Target, SMC-Scp complex subunit ScpB from an Acidimicrobiales bacterium: MELDEYRKAIEAILLVSDVPVEPSLLAQLLEVPKADIESICSELMVEYKNDNRGFVLANVAGGYRYQTDPSMAPYVERFVLEGQTSRLSAAALETLAIVAYKQPISRMQISAIRGVNVDAVIRTLQQRGYIGEVGKAPWTRKRYLIWDYVNIPRAIRN

Starting minibinder: PSEEELRRLYKEIYEELRAVFKNNPDVMAKLNALDTDDPEFMEKLTLVQGDLLKSGAFGTPIKL

The predicted pose of the binder on its target:
């Protein structure tokens, strides 16, 4: 795999992650030495800073993540506060509709249907009380996101 | 949650959908046909949510 392809893969993985990603995990996923991951990420960090982007790549908590440029905090804060005081977004309602229609369904299954990471939206829906988690057998941990109303016709799931 | 709590949650979701789609006549027509006091309200709202997913009302149509 060419170096440019590795850089693109790292960027894509970091873009979808909502937590810092350790270089050892990236090395495992891409089947390359950890030192190569660290070198690529260091180059990206410098590149984004030099390009004066609204975001940076940071090395925090033992991993790498994208975050906003600190100087943009006033704009980002207003956006976040507006989201907290507004009604659910169309994206959140889309995820909720998927859970309602396909339940019981896992976080991974929802993500596959939507083509994006859904952890933040699921957290919002859980905090609002619209969905809940259910367990499976102790030896096979798989989370299902359900509404507790079981009278929904099973034909809807198809 | 109890059945009463679920009915309250579904009514909240119904109002959230109305707020998001207030300028979409086709979606509003589907929502306006629902009666929140209908014993089958929760089932019917779920069917509408499925229709919205398949039709792409939230974005690109989702195959279910």
């Amino acid at each position: 795999m060419e170096l440019d392809e590795y850089r693109k893969a790292i960027e894509a993985i970091l873009l979808v992650s909502d937590v810092p990603v350790e270089p050892s995990l990236l090395a495992q996923l891409l089947e390359v030495p950890k030192a190569d991951i660290e070198s690529i990420c260091s180059e990206l960090m410098v590149e984004y800073k030099n390009d004066n982007r609204g975001f940076v790549l940071a090395n925090v908590a033992g991993g790498y993540r994208y975050q906003t440029d600190p100087s943009m905090a006033p704009y980002v804060e207003r956006f976040v506060l507006e989201g907290q005081t507004s009604r659910l977004s169309a994206a959140a309602l889309e995820t909720l509709a998927i859970v309602a229609y396909k339940q019981p369904i896992s976080r991974m299954q929802i993500s596959a249907i939507r083509g994006v990471n859904v952890d933040a939206v699921i957290r919002t829906l859980q905090q609002r009380g619209y969905i809940g988690e259910v367990g499976k057998a102790p030896w096979t941990r798989k989370r299902y996101l359900i509404w507790d109303y079981v009278n929904i016709p099973r034909a809807i799931r198809n | 949650p109890s059945e009463e709590e679920l009915r309250r949650l579904y009514k909240e979701i119904y109002e959230e959908l109305r707020a998001v789609f207030k300028n979409n006549p086709d979606v509003m027509a589907k929502l306006n046909a629902l009666d929140t006091d209908d014993p089958e309200f929760m089932e019917k709202l779920t069917l509408v949510q499925g229709d919205l997913l398949k039709s792409g009302a939230f974005g690109t149509p989702i195959k279910l």

All structures and outcomes here are computed predictions of the interface, not laboratory measurements.

## Mutant 1: T46I

T46I ranks far worse than the parent, the best design so far, which here is the starting binder. In binder helix 3, Thr46 rests against target Ala100, Tyr101 and Ile152. With isoleucine there, no reliable binding pose emerges, suggesting that the site needs threonine's smaller size or its hydroxyl.

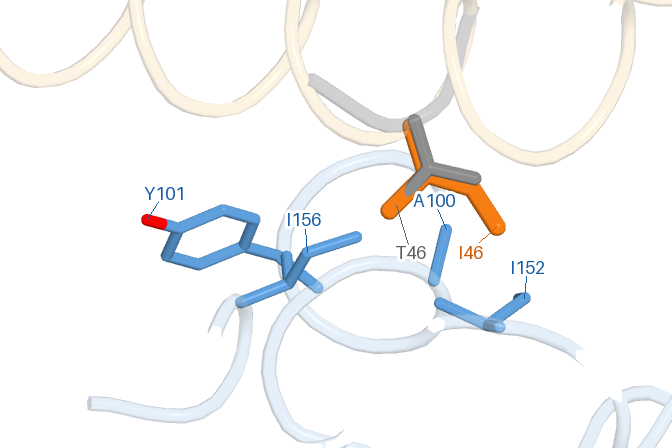
T46I overlaid on the parent's pose, with the old side chain gray, the new one orange, and target Ala100, Tyr101, Ile152 and Ile156 blue. Only one of the repeated predictions is pictured each time, with dashes for its possible hydrogen bonds; only those that persist from model to model count as bonds in the text.

## Mutant 2: L6E

L6E is predicted to be strongly deleterious. The parent's Leu6, in helix 1, lies against target Tyr149, whereas the mutant cannot be placed with confidence. A carboxylate is probably a poor substitute for leucine's nonpolar surface beside this ring.

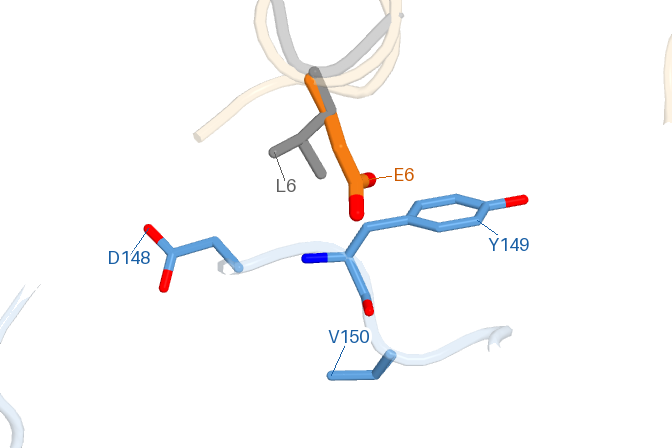
L6E on the parent's pose, with target Asp148, Tyr149 and Val150.

## Mutant 3: E16Y

With E16Y, the modelled interaction gets much weaker. Glu16 in binder helix 1 touches target Arg87, Leu88 and Leu93 and hydrogen-bonds to the Leu88 backbone. Tyrosine adds bulk and removes a negative charge beside the arginine, either of which could explain why the pose becomes uncertain.

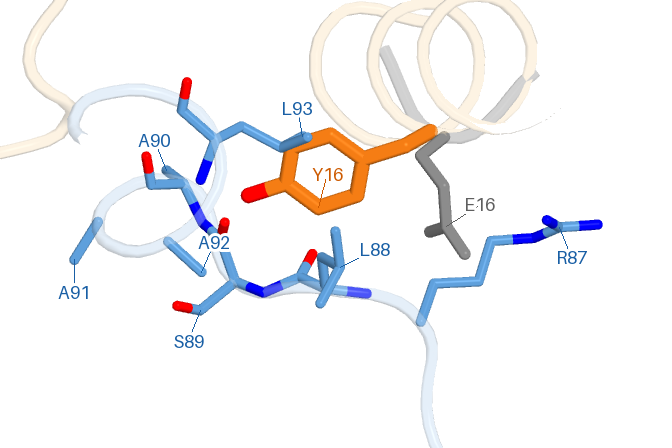
E16Y on the parent's pose, with target Arg87 through Leu93.

## Mutant 4: L6R

L6R is computed to be highly unfavorable. Arginine replaces the binder leucine that meets target Tyr149, and no dependable complex results. Since both charges fare badly here, the likely problem is the loss of hydrophobic contact.

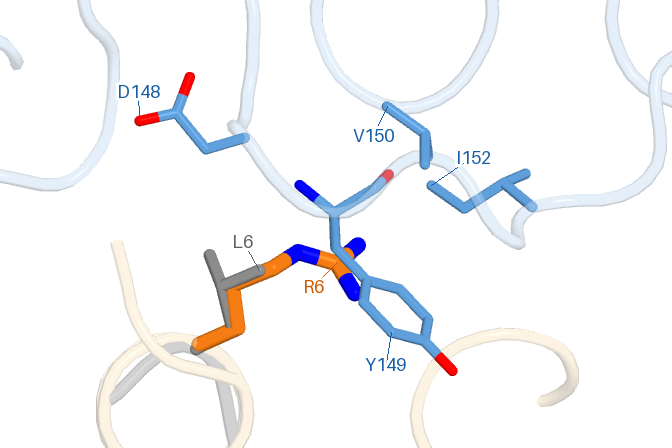
L6R on the parent's pose, with target Asp148, Tyr149, Val150 and Ile152.

## Mutant 5: Q49R

Q49R ranks far worse than the parent. Gln49 in binder helix 3 sits against target Ala97, and arginine leaves the binder's placement unresolved. A longer, charged side chain may be hard to accommodate over this small nonpolar residue.

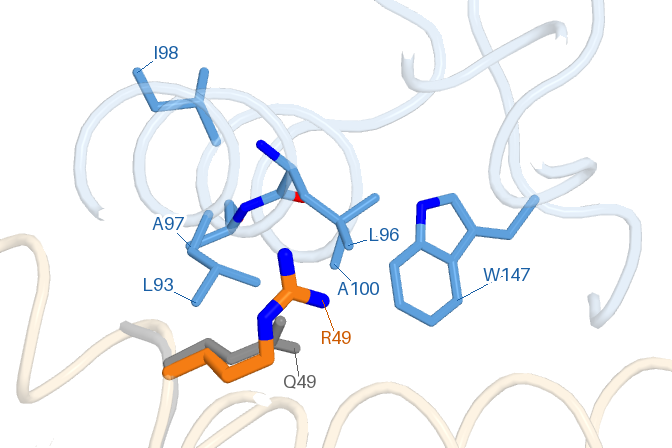
Q49R on the parent's pose, with target Leu93, Leu96, Ala97 and Ala100.

## Mutant 6: A19D

A19D is predicted to be deleterious, though less severely than the preceding edits. Ala19 in binder helix 1 contacts target Arg87. Aspartate could in principle pair with that arginine, yet the mutant has no trustworthy pose, and the contacts do not show why.

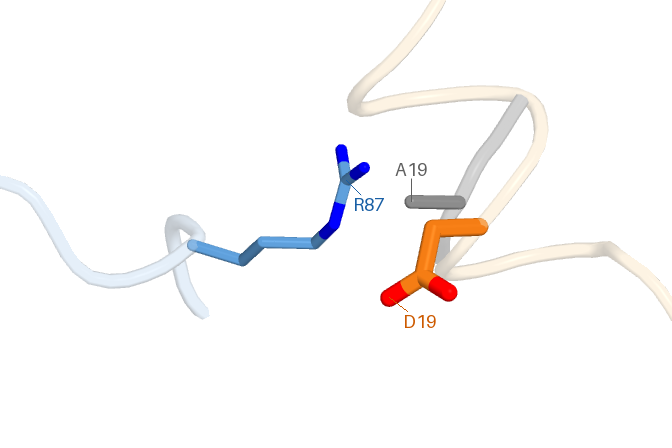
A19D with target Arg87.

## Mutant 7: L9I

L9I is computed to be favorable, and this mutant becomes the parent. Both side chains reach from binder helix 1 to target Tyr130. Elsewhere, binder Ile62 gains target Ile98, while binder Thr46 loses target Ala100 and binder Lys54 loses its packing and hydrogen bond with target Tyr101. Isoleucine's branching may fit Tyr130 better, but these mixed changes do not clearly explain the gain.

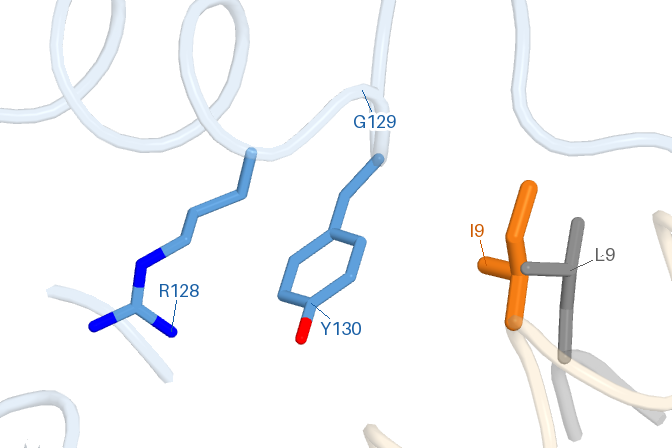
L9I with target Arg128, Gly129 and Tyr130.

## Mutant 8: Q49R, T60D, I62M

Together, Q49R, T60D and I62M make the modelled interaction much weaker. The parent's Gln49 meets target Ala97; in the binder's C-terminal loop, Thr60 grazes target Glu94, and Ile62 contacts target Glu94, Ile98 and Ile113. The mutant has no well-defined pose. Q49R was damaging alone and may be enough to account for this, while neither loop edit is isolated.

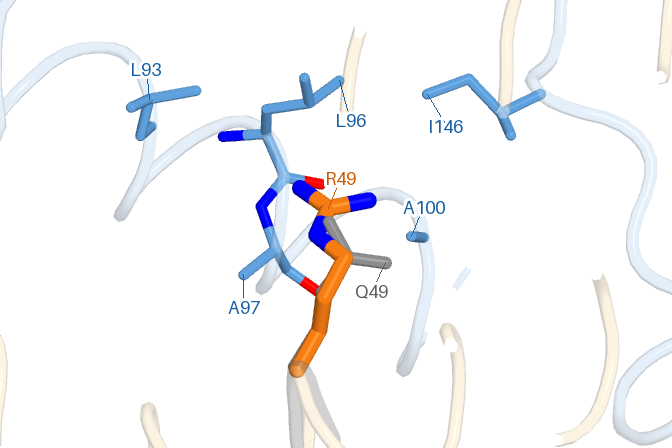
Q49R on the parent's pose, with target Leu93, Leu96, Ala97, Ala100 and Ile146.

## Mutant 9: V20F

V20F ranks better and is carried forward with L9I. Like valine, Phe20 in binder helix 1 contacts target Ala90 and Leu93, and its larger ring plausibly covers this nonpolar patch more fully. Binder Tyr10 also picks up target Val150 and binder Leu53 picks up target Glu94, while binder Glu16 loses target Leu93.

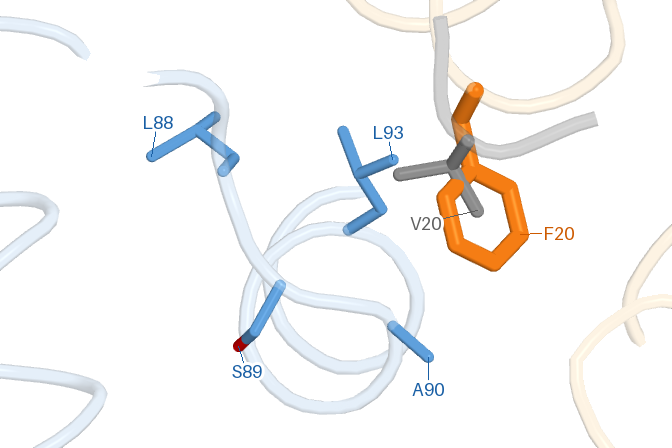
V20F with target Leu88, Ser89, Ala90 and Leu93.

## Mutant 10: Y10E

Y10E is predicted to be severely deleterious. The parent's Tyr10, in helix 1, leans on target Val150, and with glutamate the binder no longer docks convincingly. Trading an aromatic ring for a charge probably removes useful nonpolar packing.

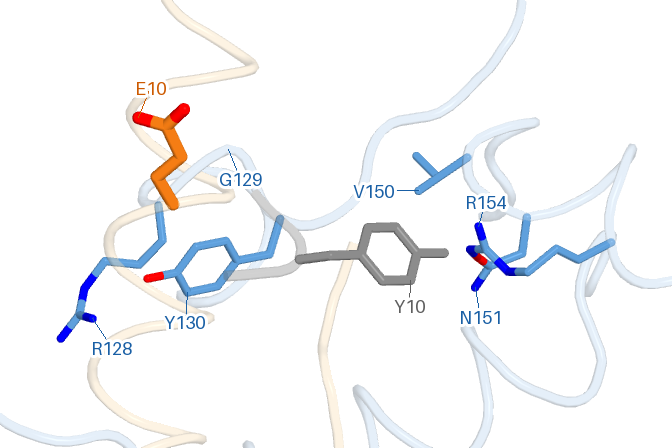
Y10E on the parent's pose, with target Arg128, Tyr130, Val150 and Arg154.

## Mutant 11: E12G

The modelled interaction gets stronger with E12G, which joins the parent. Glu12 in binder helix 1 packs against and hydrogen-bonds to target Tyr130, whereas glycine hardly reaches it. The contacts do not explain the gain, and glycine usually destabilizes helices. A modelled hydrogen bond is evidently not always worth keeping.

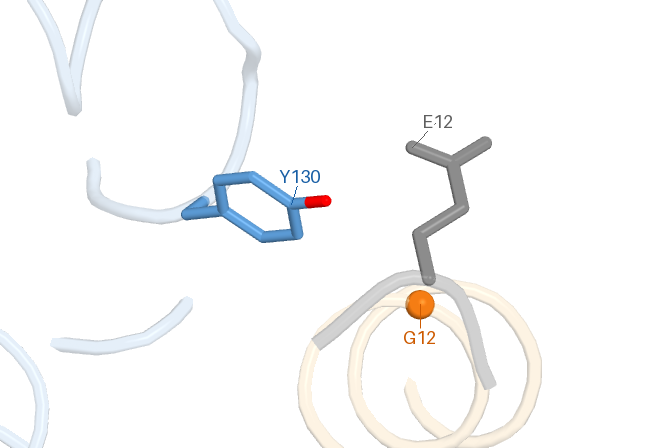
E12G with target Tyr130.

## Mutant 12: I9L, L53K, L64V

The combination of I9L, L53K and L64V ranks far worse. In the parent, Ile9 meets target Tyr130, Leu53 in helix 3 covers target Glu94, Ala97 and Ile98, and the terminal Leu64 touches target Tyr101 and Lys102. No reliable pose remains. I9L undoes an earlier gain and L64V shortens a contacting side chain, while L53K puts a charge on a largely nonpolar patch; their shares cannot be separated.

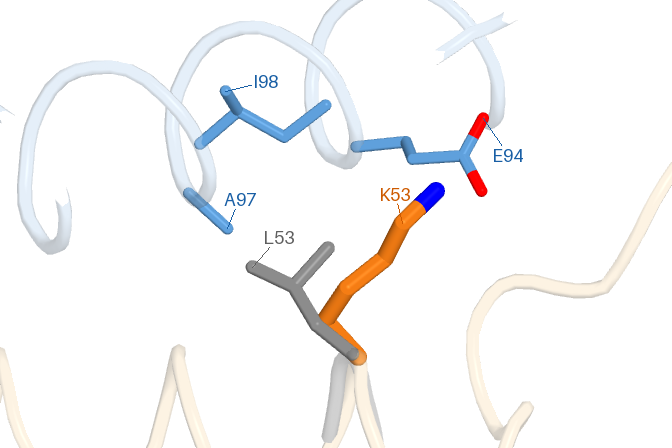
L53K on the parent's pose, with target Glu94, Ala97 and Ile98.

## Mutant 13: I13V, L17M, F58Y

As a set, I13V, L17M and F58Y are computed to be very unfavorable. In binder helix 1, Val13 keeps target Leu96 and Tyr130 and adds Trp147, but Met17 only brushes target Leu93, against which leucine packed. In the binder's loop, Tyr58 retains phenylalanine's contacts with target Leu93, Glu94 and Ala97. The pose shifts, and binder Leu53 loses target Glu94. The fit around Leu93 seems sensitive even to conservative edits, though no single one can be blamed.

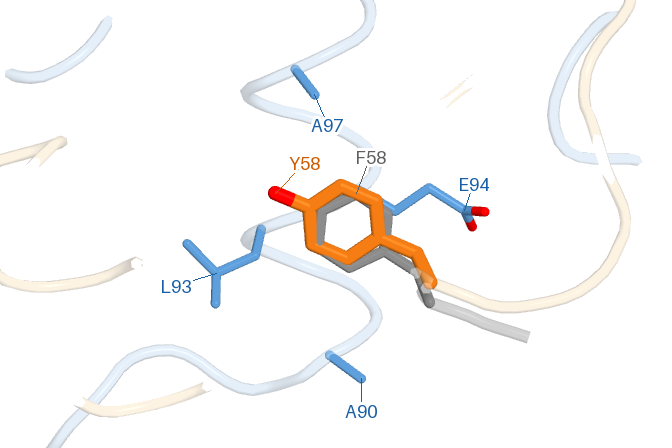
F58Y with target Ala90, Leu93, Glu94 and Ala97.

## Mutant 14: F20N

F20N makes the modelled interaction far weaker. Without the binder's ring over target Ala90 and Leu93, the pose is uncertain. Phenylalanine outranks valine here and polar asparagine does poorly, which points to a preference for ample hydrophobic surface.

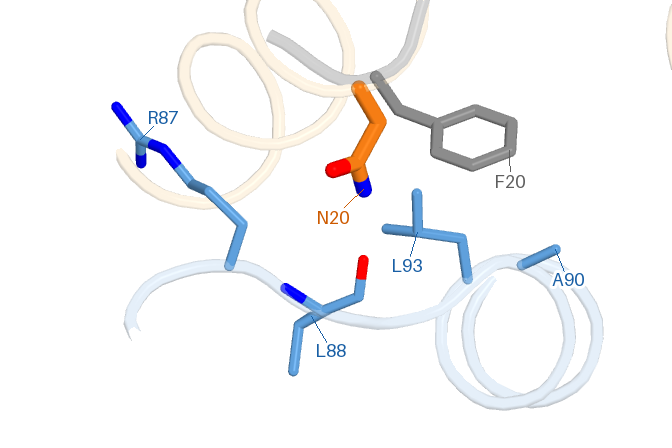
F20N on the parent's pose, with target Arg87, Leu88, Ala90 and Leu93.

## Mutant 15: F58Q

F58Q is predicted to be strongly deleterious. The parent's Phe58 lies across target Leu93, Glu94 and Ala97, and the glutamine mutant finds no convincing placement. The ring probably anchors the loop in a way that a flexible amide cannot.

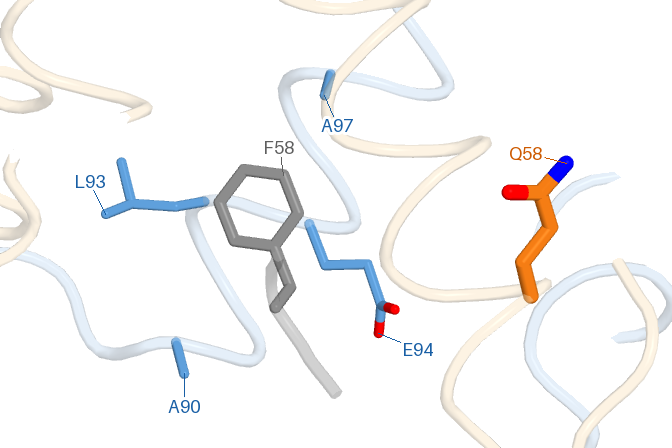
F58Q on the parent's pose, with target Ala90, Leu93, Glu94 and Ala97.

## Mutant 16: L53G

L53G ranks far worse than the parent. It removes the binder side chain covering target Glu94, Ala97 and Ile98, leaving the complex poorly defined. Glycine may also loosen helix 3, but lost hydrophobic packing would fit both this result and the mutant containing L53K.

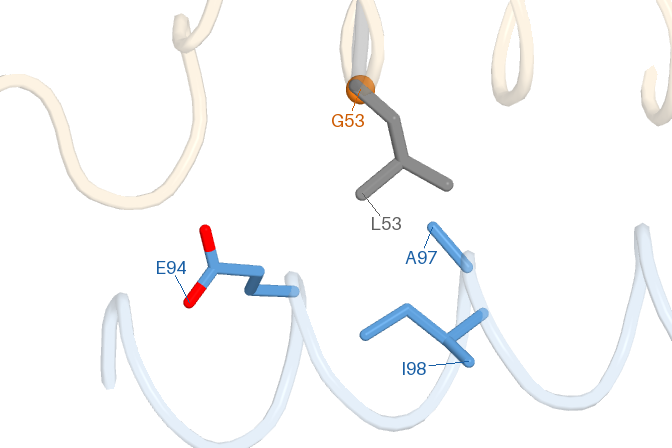
L53G on the parent's pose, with target Glu94, Ala97 and Ile98.

## Mutant 17: T36V, G50K, K63D

T36V, G50K and K63D are jointly predicted to be beneficial, and all three are kept. Where Gly50 in binder helix 3 scarcely meets target Tyr101, lysine packs against it and forms a hydrogen bond. Binder loop positions 36 and 63 make no persistent target contact before or after. Binder Leu64 gains target Ile98 and Ile113, while binder Phe58 and Ile62 lose target Ala97 and Ile98, respectively. Lys50 offers a plausible explanation, but no mutant tests it alone.

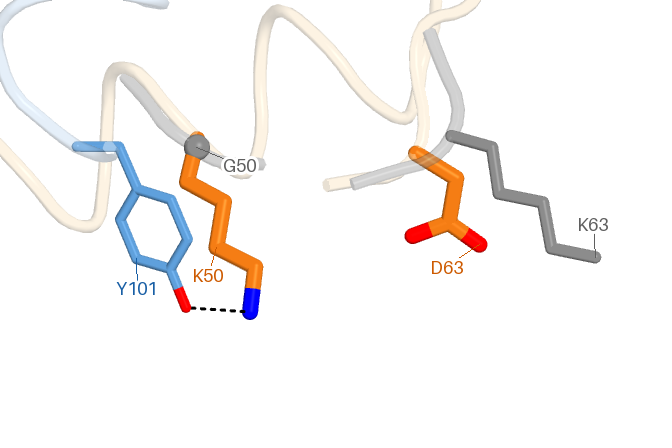
G50K and K63D with target Tyr101.

## Mutant 18: N23D

N23D is predicted to be neutral, and the parent is retained. Neither asparagine nor aspartate at this binder loop position engages the target consistently, which probably explains why the added charge matters little.

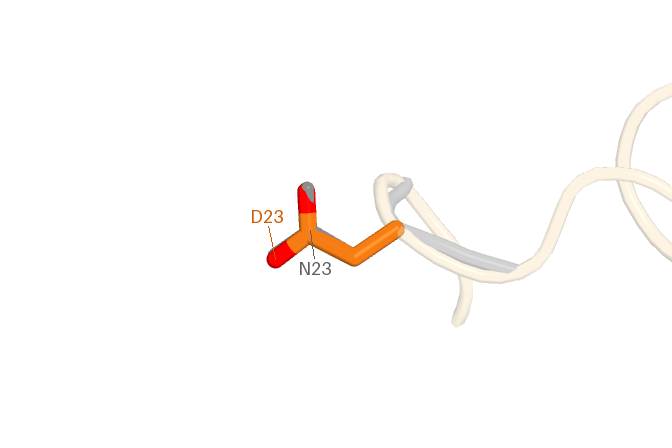
N23D with the parent overlaid on the mutant's pose and no target residue near enough to draw.

## What the predictions favor

The best design is mutant 17, which carries L9I, E12G, V20F, T36V, G50K and K63D. It ranks far better than the starting binder, and its interface is predicted with confidence.

Final sequence: PSEEELRRIYKGIYEELRAFFKNNPDVMAKLNALDVDDPEFMEKLTLVQKDLLKSGAFGTPIDL

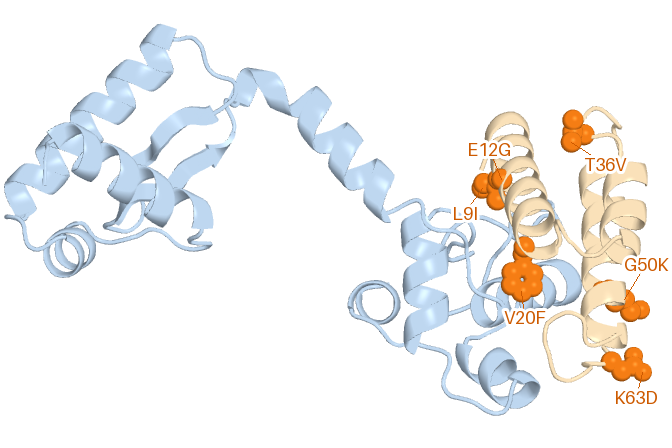
The final complex, with the target pale blue, the binder pale orange and side chains that differ from the start as orange spheres.

The predictions favor close hydrophobic coverage of the target's helical surface from Ala90 to Tyr101. On the binder, that means a large nonpolar residue at 20, leucine at 53 and phenylalanine at 58. Binder Ile9 and Ile13 cover target Tyr130, binder Leu17 meets target Leu93, and binder Ile62 and Leu64 reach target Ile113, although positions 13, 17, 62 and 64 are only edited in combinations.

Polar contacts complete the modelled interface. Binder Glu16 forms salt bridges with target Arg87 and Arg128 and hydrogen-bonds to target Tyr130 and the Leu88 backbone. Binder Lys50 hydrogen-bonds to target Tyr101, and binder Tyr10 to target Gln103. The glutamate at binder position 12 is dispensable.

Within the binder, the predictions disfavor charge in place of Leu6, acidic residues at 10 or 19, polar amides at 20 or 58, and glycine at 53. Added bulk pays at position 20, but Glu16, Thr46 and Gln49 each rank far better than the larger replacement tried.